# Reading a minibinder's interface, edit by edit

On the thialysine N-epsilon-acetyltransferase-like protein of Myxine glutinosa, our 73-residue minibinder covers a patch of helices, loops and a short stretch of strand. The surface mixes aromatic rings, small alanines and glycines, and positively charged side chains.

Target sequence: MAEVHIREALVGDCKDIFRMVKELAQFHKMEVIWSNEETIKQDGFGAHPTFKCIVAELPPESKSADGHTLVALALYSYMYSTWKGPIVFLDSLYVDSEFRGKGIGKALLRKVCKMTLQEGCTFMRWFAVAWNKAATNFYLKEGAQDLTIKDDEHSFGFSQAAMEAMAEHSEKRLVTNVS

Starting binder: GEKFISAEEFDEILENMGVYNGLYDEPVPLKEFIKILEDTAEYIEPRLENERLAEIYKKAKEMIPILRKLNNQ

Backbone model:
């Protein structure tokens, strides 16, 4: 394994977190619409954090070829399931291209599992693009279950516009008057 | 007899094809790598209108015979 230190992210890391989020999105040919340094600071380290992040940090006085000391991250959040209790949603797992193939990604995954088990979580889930058979092969070999197959469910969502349309009529009071 | 590729070279080849994977930390059997690429190409084949996927497909189809030849030496 490469010589790195895996630790919880601090608010001072937000610039590096945003850089790595952008790099992951760019690699997947995706546009980063929401995230920037300020939204990461607020959403991860503000009054009501909605995600957690761990990072891989190079030894003191070491830097990547591009001058960075943080070279990997795992970004995750929590969900609640009435069937499984508290669960972990793994949003992003990223390793700088210079440091790939060295076990850092697997080490990040192990650390998230350890930390969240200690917090009482009993299940972790994530998405993987269906055409990336290398990643899905790795997950299956490590004991993951393909929930798309196992659960026999559709995945649905509303865009913001659909949420707004659905909510349009909820502004009226439908409860009995209680005085 | 079974032939292997290092995890680092495996990830490098995948990255050059546009496939992210920083997960492997042990040598990968060449037979397994070939199967991964075959499965990837098979999944992409009905979806070639997507330019990114078409590029991955092309590179996988180019790499498979190279790996098969190496595996059979």
């Amino acid at each position: 394994m490469a010589e790195v230190h895996i630790r919880e992210a601090l608010v001072g890391d937000c610039k590096d977190i945003f850089r790595m989020v952008k790099e992951l999105a760019q690699f997947h040919k995706m546009e980063v619409i929401w995230s920037n340094e300020e939204t990461i600071k607020q959403d991860g380290f503000g009054a009501h954090p909605t995600f957690k992040c761990i990072v891989a940090e190079l030894p003191p006085e070491s830097k990547s070829a591009d001058g960075h000391t943080l070279v990997a991250l795992a970004l995750y959040s929590y969900m609640y399931s009435t069937w499984k209790g508290p669960i972990v949603f793994l949003d992003s797992l990223y390793v700088d291209s210079e440091f790939r193939g060295k076990g850092i990604g697997k080490a990040l995954l192990r650390k998230v599992c350890k930390m969240t088990l200690q917090e009482g979580c009993t299940f972790m889930r994530w998405f993987a693009v269906a055409w990336n058979k290398a990643a899905t092969n790795f997950y299956l070999k490590e004991g993951a279950q393909d929930l798309t197959i196992k659960d026999d469910e559709h995945s649905f969502g509303f865009s913001q516009a659909a949420m707004e349309a659905m909510a349009e009529h909820s502004e009226k009071r439908l409860v009995t008057n209680v005085s | 007899g079974e032939k292997f590729i290092s995890a680092e070279e495996f990830d490098e080849i995948l990255e050059n094809m546009g496939v992210y994977n920083g997960l492997y930390d042990e040598p990968v059997p060449l037979k397994e790598f070939i199967k991964i690429l075959e499965d990837t190409a098979e999944y992409i084949e009905p979806r070639l209108e997507n330019e990114r996927l078409a590029e991955i497909y092309k590179k996988a189809k180019e790499m498979i015979p190279i790996l098969r030849k190496l595996n059979n030496q």

The binder meets this surface with three helices and the loop joining the first two. Each design edits the incumbent, the best binder so far. All structures and binding outcomes here are computed, not measured.

## The first helix and its neighbors

Up, down or flat: where does binding go with Ala7Thr? Prediction: flat.

In the binder's first helix, Ala7 only grazes target Gly101, whereas threonine rests against it and hydrogen-bonds to its backbone. Elsewhere, binder Tyr20 changes packing partners and loses its bond to target Val95, which may offset the gain. The starting design stays.

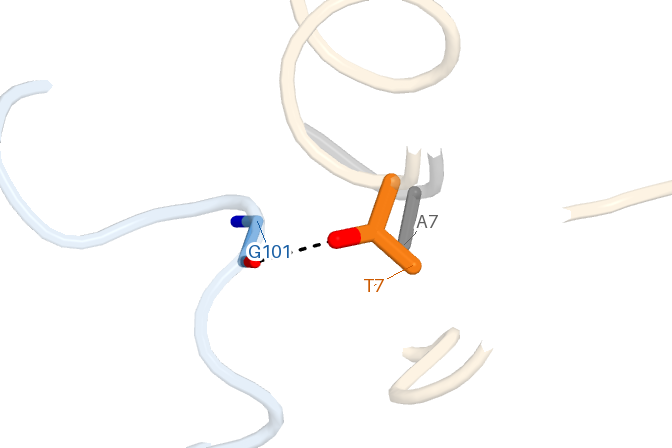
Ala7Thr beside target Gly101, with the old side chain in gray, the new one in orange and the target in blue. Here and below, any dashes link polar atoms that lie close in one sampled model; the description keeps to bonds found in a majority of the models.

Does the binder hold the target better with Leu14Val, Val19Ser and Glu32Lys? Prediction: no, far worse.

In the incumbent, Leu14 skims target Ala134, Val19 leans on target Trp131, and Glu32 forms a salt bridge with target Lys141. The variant has no reliable bound arrangement. Facing lysine with lysine could be costly, as could losing a greasy contact, but the effects cannot be separated.

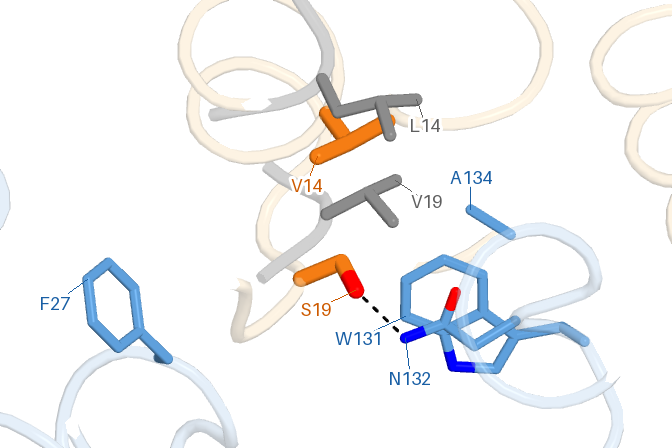
Val19Ser and Leu14Val with target Phe27, Trp131, Asn132 and Ala134.

## The second helix and the loop leading into it

Is Ile36Trp an improvement on the incumbent? Prediction: no, a large step backward.

Ile36, in the binder's second helix, nestles against target Lys133, Ala134 and Asn137. With tryptophan, the binder cannot be placed with confidence, suggesting that the bulky ring does not fit against this target helix.

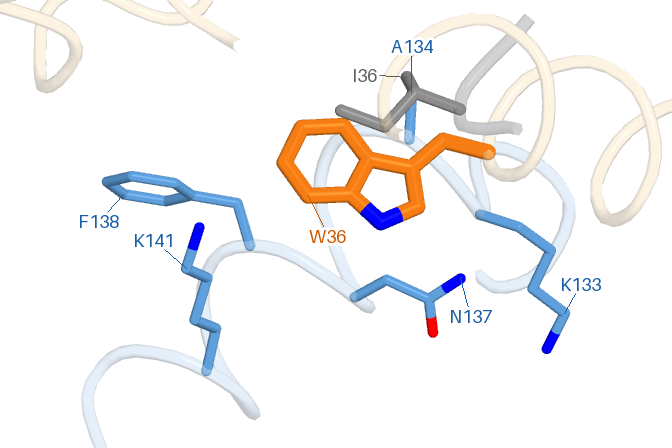
Ile36Trp with target Lys133, Ala134, Asn137, Phe138 and Lys141.

Would Pro27Asp hurt the binder's grip? Prediction: no, likely no real effect.

Neither residue at this binder loop position keeps steady contact with the target, which probably explains the tolerance. Packing shifts a little elsewhere, and the edit is not kept.

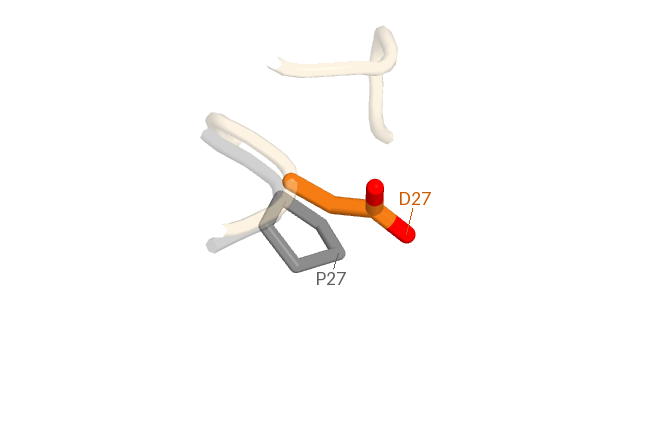
Pro27Asp, with no target residue close enough to draw.

Is binding up, down or flat after Leu14Lys, Glu15Ile and Ile36Leu? Prediction: sharply down.

The edits put a charge near target Ala134, remove binder Glu15's salt bridge to target Arg100, and reshape the side chain facing target Lys133 and Asn137. No convincing complex emerges, and any of these changes could be responsible.

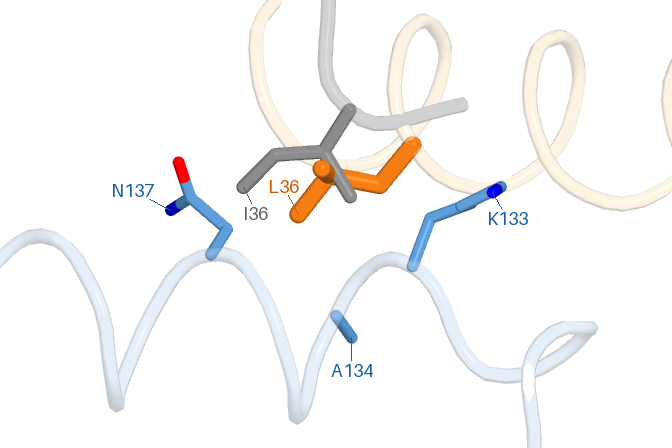
Ile36Leu with target Lys133, Ala134 and Asn137.

Does the binder bind better with Asp25Ile? Prediction: no, much worse.

Asp25, in the binder's loop, lies against target Gly103 and pairs with the positive charge of target Lys106. Isoleucine cannot form that salt bridge, and the variant lacks a dependable docked position. This spot seems to favor a negative charge over a hydrocarbon.

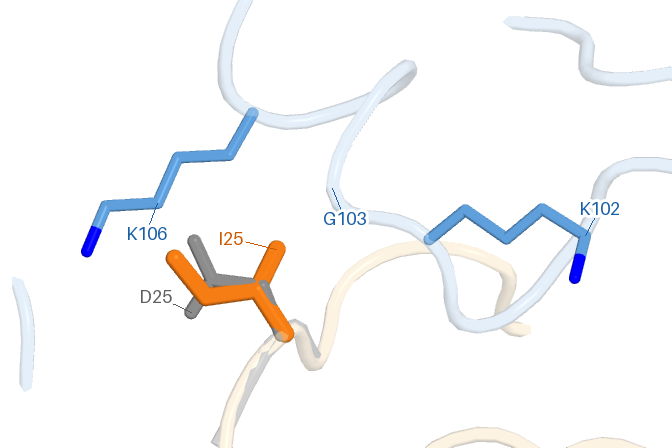
Asp25Ile with target Lys102, Gly103 and Lys106.

Does Asn21Val improve on the incumbent? Prediction: yes, an improvement.

Binder Asn21 hardly reaches target Ala135, while valine settles against both Ala134 and Ala135. Alanine's methyl group plausibly suits a small nonpolar partner better than an amide. Nearby, binder Leu23 trades target Ala135 for Leu93 and Gly105. Asn21Val is carried forward.

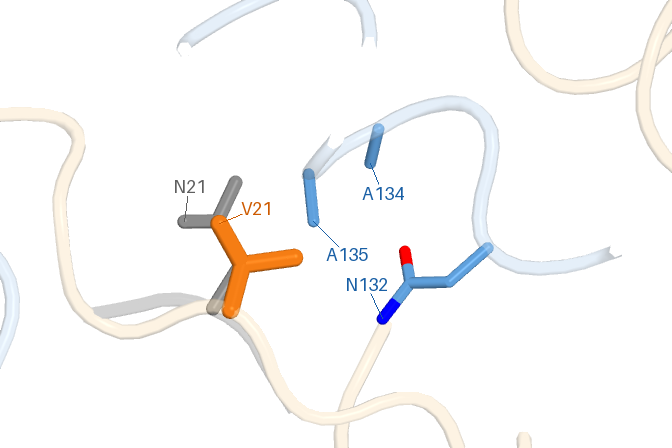
Asn21Val with target Asn132, Ala134 and Ala135.

## The third helix

Would Arg52Gln weaken the binder's hold? Prediction: no, it should actually help.

Binder Arg52 lies along target His28, Lys29 and Trp131 and hydrogen-bonds to the His28 backbone. Glutamine keeps the Lys29 contact and bonds to the backbone of target Phe27 instead. It touches less of the target, but removing a positive charge beside Lys29 may more than compensate. Arg52Gln joins Asn21Val in the incumbent.

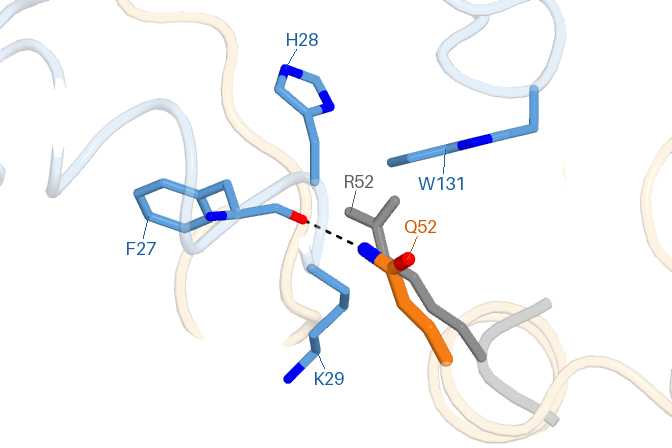
Arg52Gln with target Phe27, His28, Lys29 and Trp131.

Up, down or flat: what does Met63Gln do to binding? Prediction: flat.

Binder position 63 has no lasting contact with the target as either residue. Binder Val21 picks up target Ala135, a contact that comes and goes between models. The incumbent keeps its methionine.

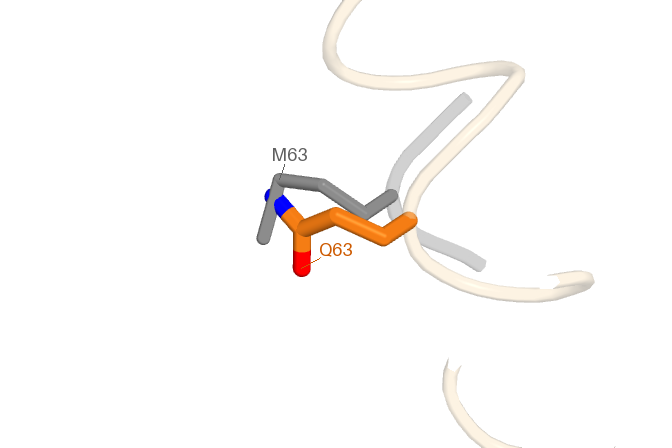
Met63Gln, with no target residue within drawing range.

## Along the target's Ala134 helix

Does the binder bind better with Val21Tyr, Leu23Val and Glu32Leu? Prediction: no, far worse.

In the incumbent, Val21 meets target Ala134, Leu23 sits among target Leu93, Gly105, Phe138 and Tyr139, and Glu32 bonds to target Asn137 and Lys141. The variant yields no trustworthy bound structure. Crowding at 21, shorter reach at 23 and lost charge at 32 are all possible causes.

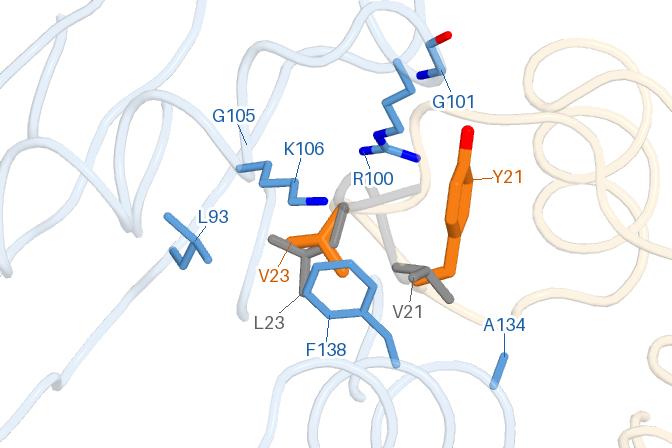
Leu23Val and Val21Tyr with target residues including Leu93, Gly105, Ala134 and Phe138.

Is Val21Ile an improvement over the incumbent? Prediction: no, a step backward.

Binder Val21 touches target Ala134, and isoleucine reaches Ala135 as well, so the contacts do not explain the loss. Perhaps the space that accommodates valine is too tight for an extra carbon.

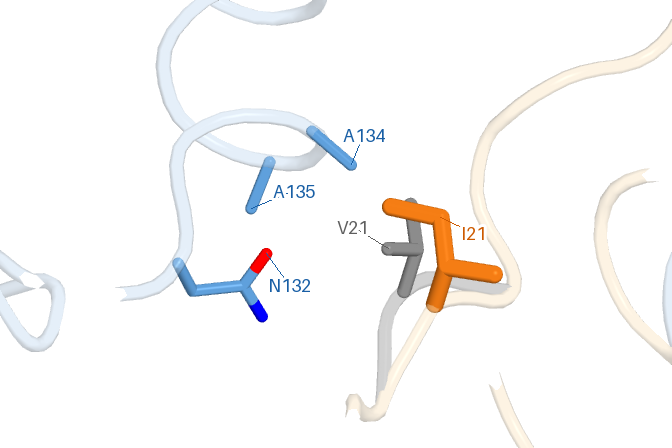
Val21Ile with target Asn132, Ala134 and Ala135.

Would Ile36Thr hurt how the binder sticks? Prediction: yes, it is expected to hurt.

Threonine still touches target Lys133 and Ala134, but replaces packing against Asn137 with a hydrogen bond. Meanwhile, binder Tyr24 and Glu32 lose their own bonds to Asn137, and binder Gln52 loses its bond to target Phe27. The new polar group may be competing with its neighbors while offering less nonpolar surface.

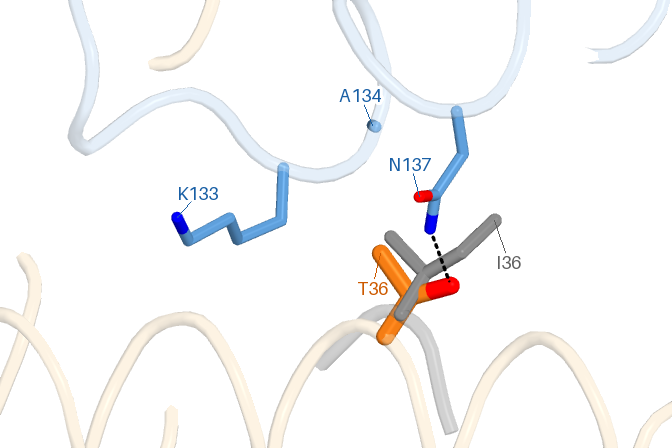
Ile36Thr with target Lys133, Ala134 and Asn137.

## Where the binder's loop meets the target's strand

Does binding go up, down or stay flat with Tyr20Ser? Prediction: down.

Binder Tyr20 fits among target Leu24, Phe27, Tyr94 and Arg100. It hydrogen-bonds to the backbone of target Leu93 and Val95, while its own backbone bonds to target Asn132. Serine merely brushes Phe27 and Arg100. It keeps a hydroxyl but is probably too short to fill the pocket.

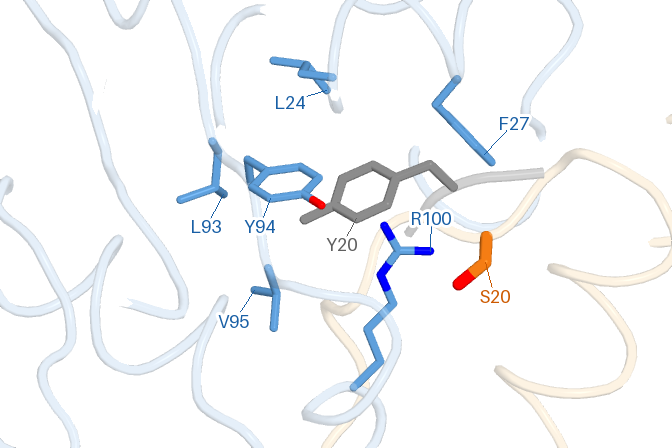
Tyr20Ser with target Leu24, Phe27, Leu93, Tyr94, Val95 and Arg100.

Does the binder bind better with Tyr20Met? Prediction: no, about the same.

Methionine gives up the bonds to the target's strand but keeps the packing against target Leu24, Phe27 and Tyr94 and the backbone bond to Asn132. Binder Gly22 also gains a backbone bond to target Gly105. Set beside serine, this suggests that filling the pocket matters more than having a hydroxyl. The incumbent retains tyrosine.

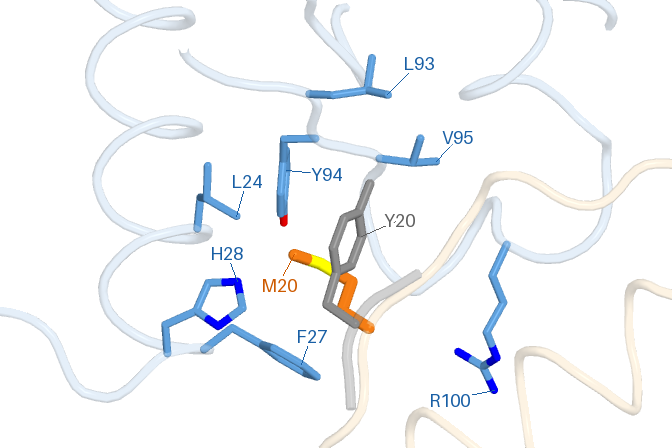
Tyr20Met with target residues including Leu24, Phe27, Tyr94 and Arg100.

## The first helix and the adjoining loop

Is the design with Glu8Asp, Leu23Ile and Tyr24Val an improvement? Prediction: no, a big step backward.

Binder Asp8 preserves the salt bridge to target Lys102 but loses touch with Gly101. Binder Ile23 holds target Phe138 and Tyr139 but lets go of Leu93 and Gly105. Binder Val24 still meets target Phe138, without tyrosine's hydrogen bonds to Asn137 and the Ala134 backbone. Each edit sheds something, and none can be blamed alone.

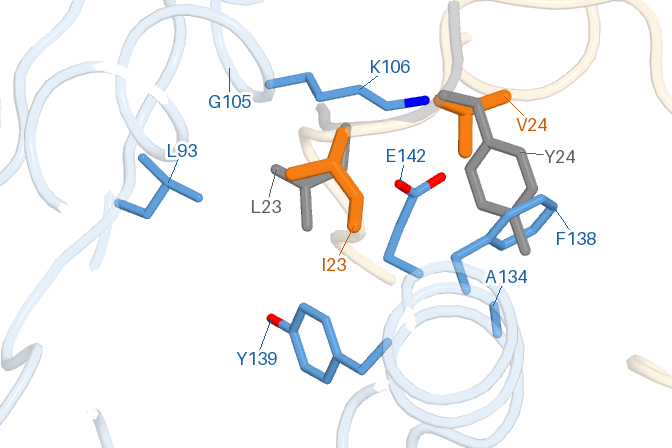
Leu23Ile and Tyr24Val with target residues including Leu93, Gly105, Ala134, Phe138 and Tyr139.

Would Phe10Leu, Asp11Glu and Met63Gln together hurt binding? Prediction: no, they should help.

Binder Phe10 only grazes target Ala134, and leucine there makes no steady contact. Binder Glu11 lies against target Arg100 as aspartate does, while position 63 stays off the interface. Elsewhere, binder Leu14 gains packing against target Ala134, and Val21 against target Ala135, so the binder may sit more snugly. Met63Gln alone is neutral, which hints at the first-helix edits or the combination, but the contacts do not settle it. All three are kept.

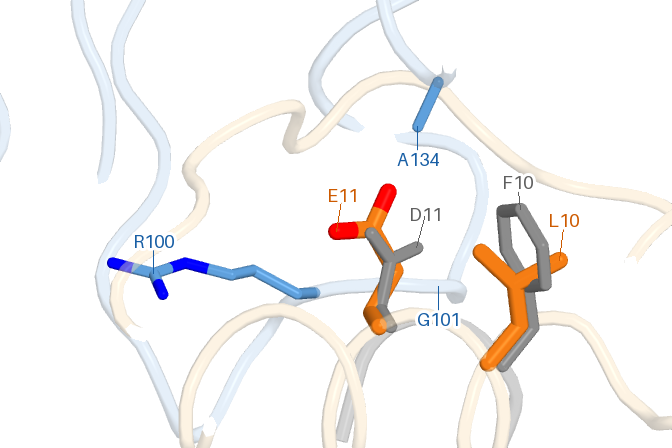
Asp11Glu and Phe10Leu with target Arg100, Gly101 and Ala134.

## The whole interface

The best design carries Phe10Leu, Asp11Glu, Asn21Val, Arg52Gln and Met63Gln. It is predicted to bind far better than the start, with a confidently modelled interface.

Final binder: GEKFISAEELEEILENMGVYVGLYDEPVPLKEFIKILEDTAEYIEPRLENEQLAEIYKKAKEQIPILRKLNNQ

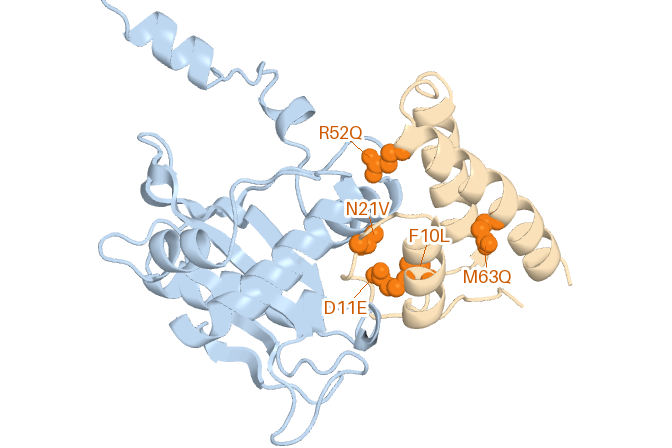
The final complex, with the target in pale blue, the binder in pale orange and side chains that differ from the start as orange spheres.

The predictions favor a binder loop with well-fitted side chains. Position 20 wants enough nonpolar bulk to reach target Leu24, Phe27 and Tyr94, which tyrosine and methionine supply and serine does not. Position 21 prefers valine to asparagine or isoleucine against the target's alanines. Binder Leu23 and Tyr24 cover target Phe138 and look worth preserving, though they are changed only alongside other edits.

On the binder's helices, the models favor isoleucine at 36 over bulky tryptophan or polar threonine, and neutral glutamine over arginine at 52, beside target Lys29. Binder Tyr43, Ile44, Leu53 and Ile56 join Val19 around target Trp131, a hydrophobic cluster that no single edit probes.

Around this packing, the favored designs answer the target's positive charges with acids: binder Glu8 for target Lys102, Glu15 for Arg100, Asp25 for Lys106 and Glu32 for Lys141. Only Asp25 is tested alone. Overall, the predictions argue against stripping those charges, overfilling positions 21 and 36, or leaving the pocket at position 20 empty.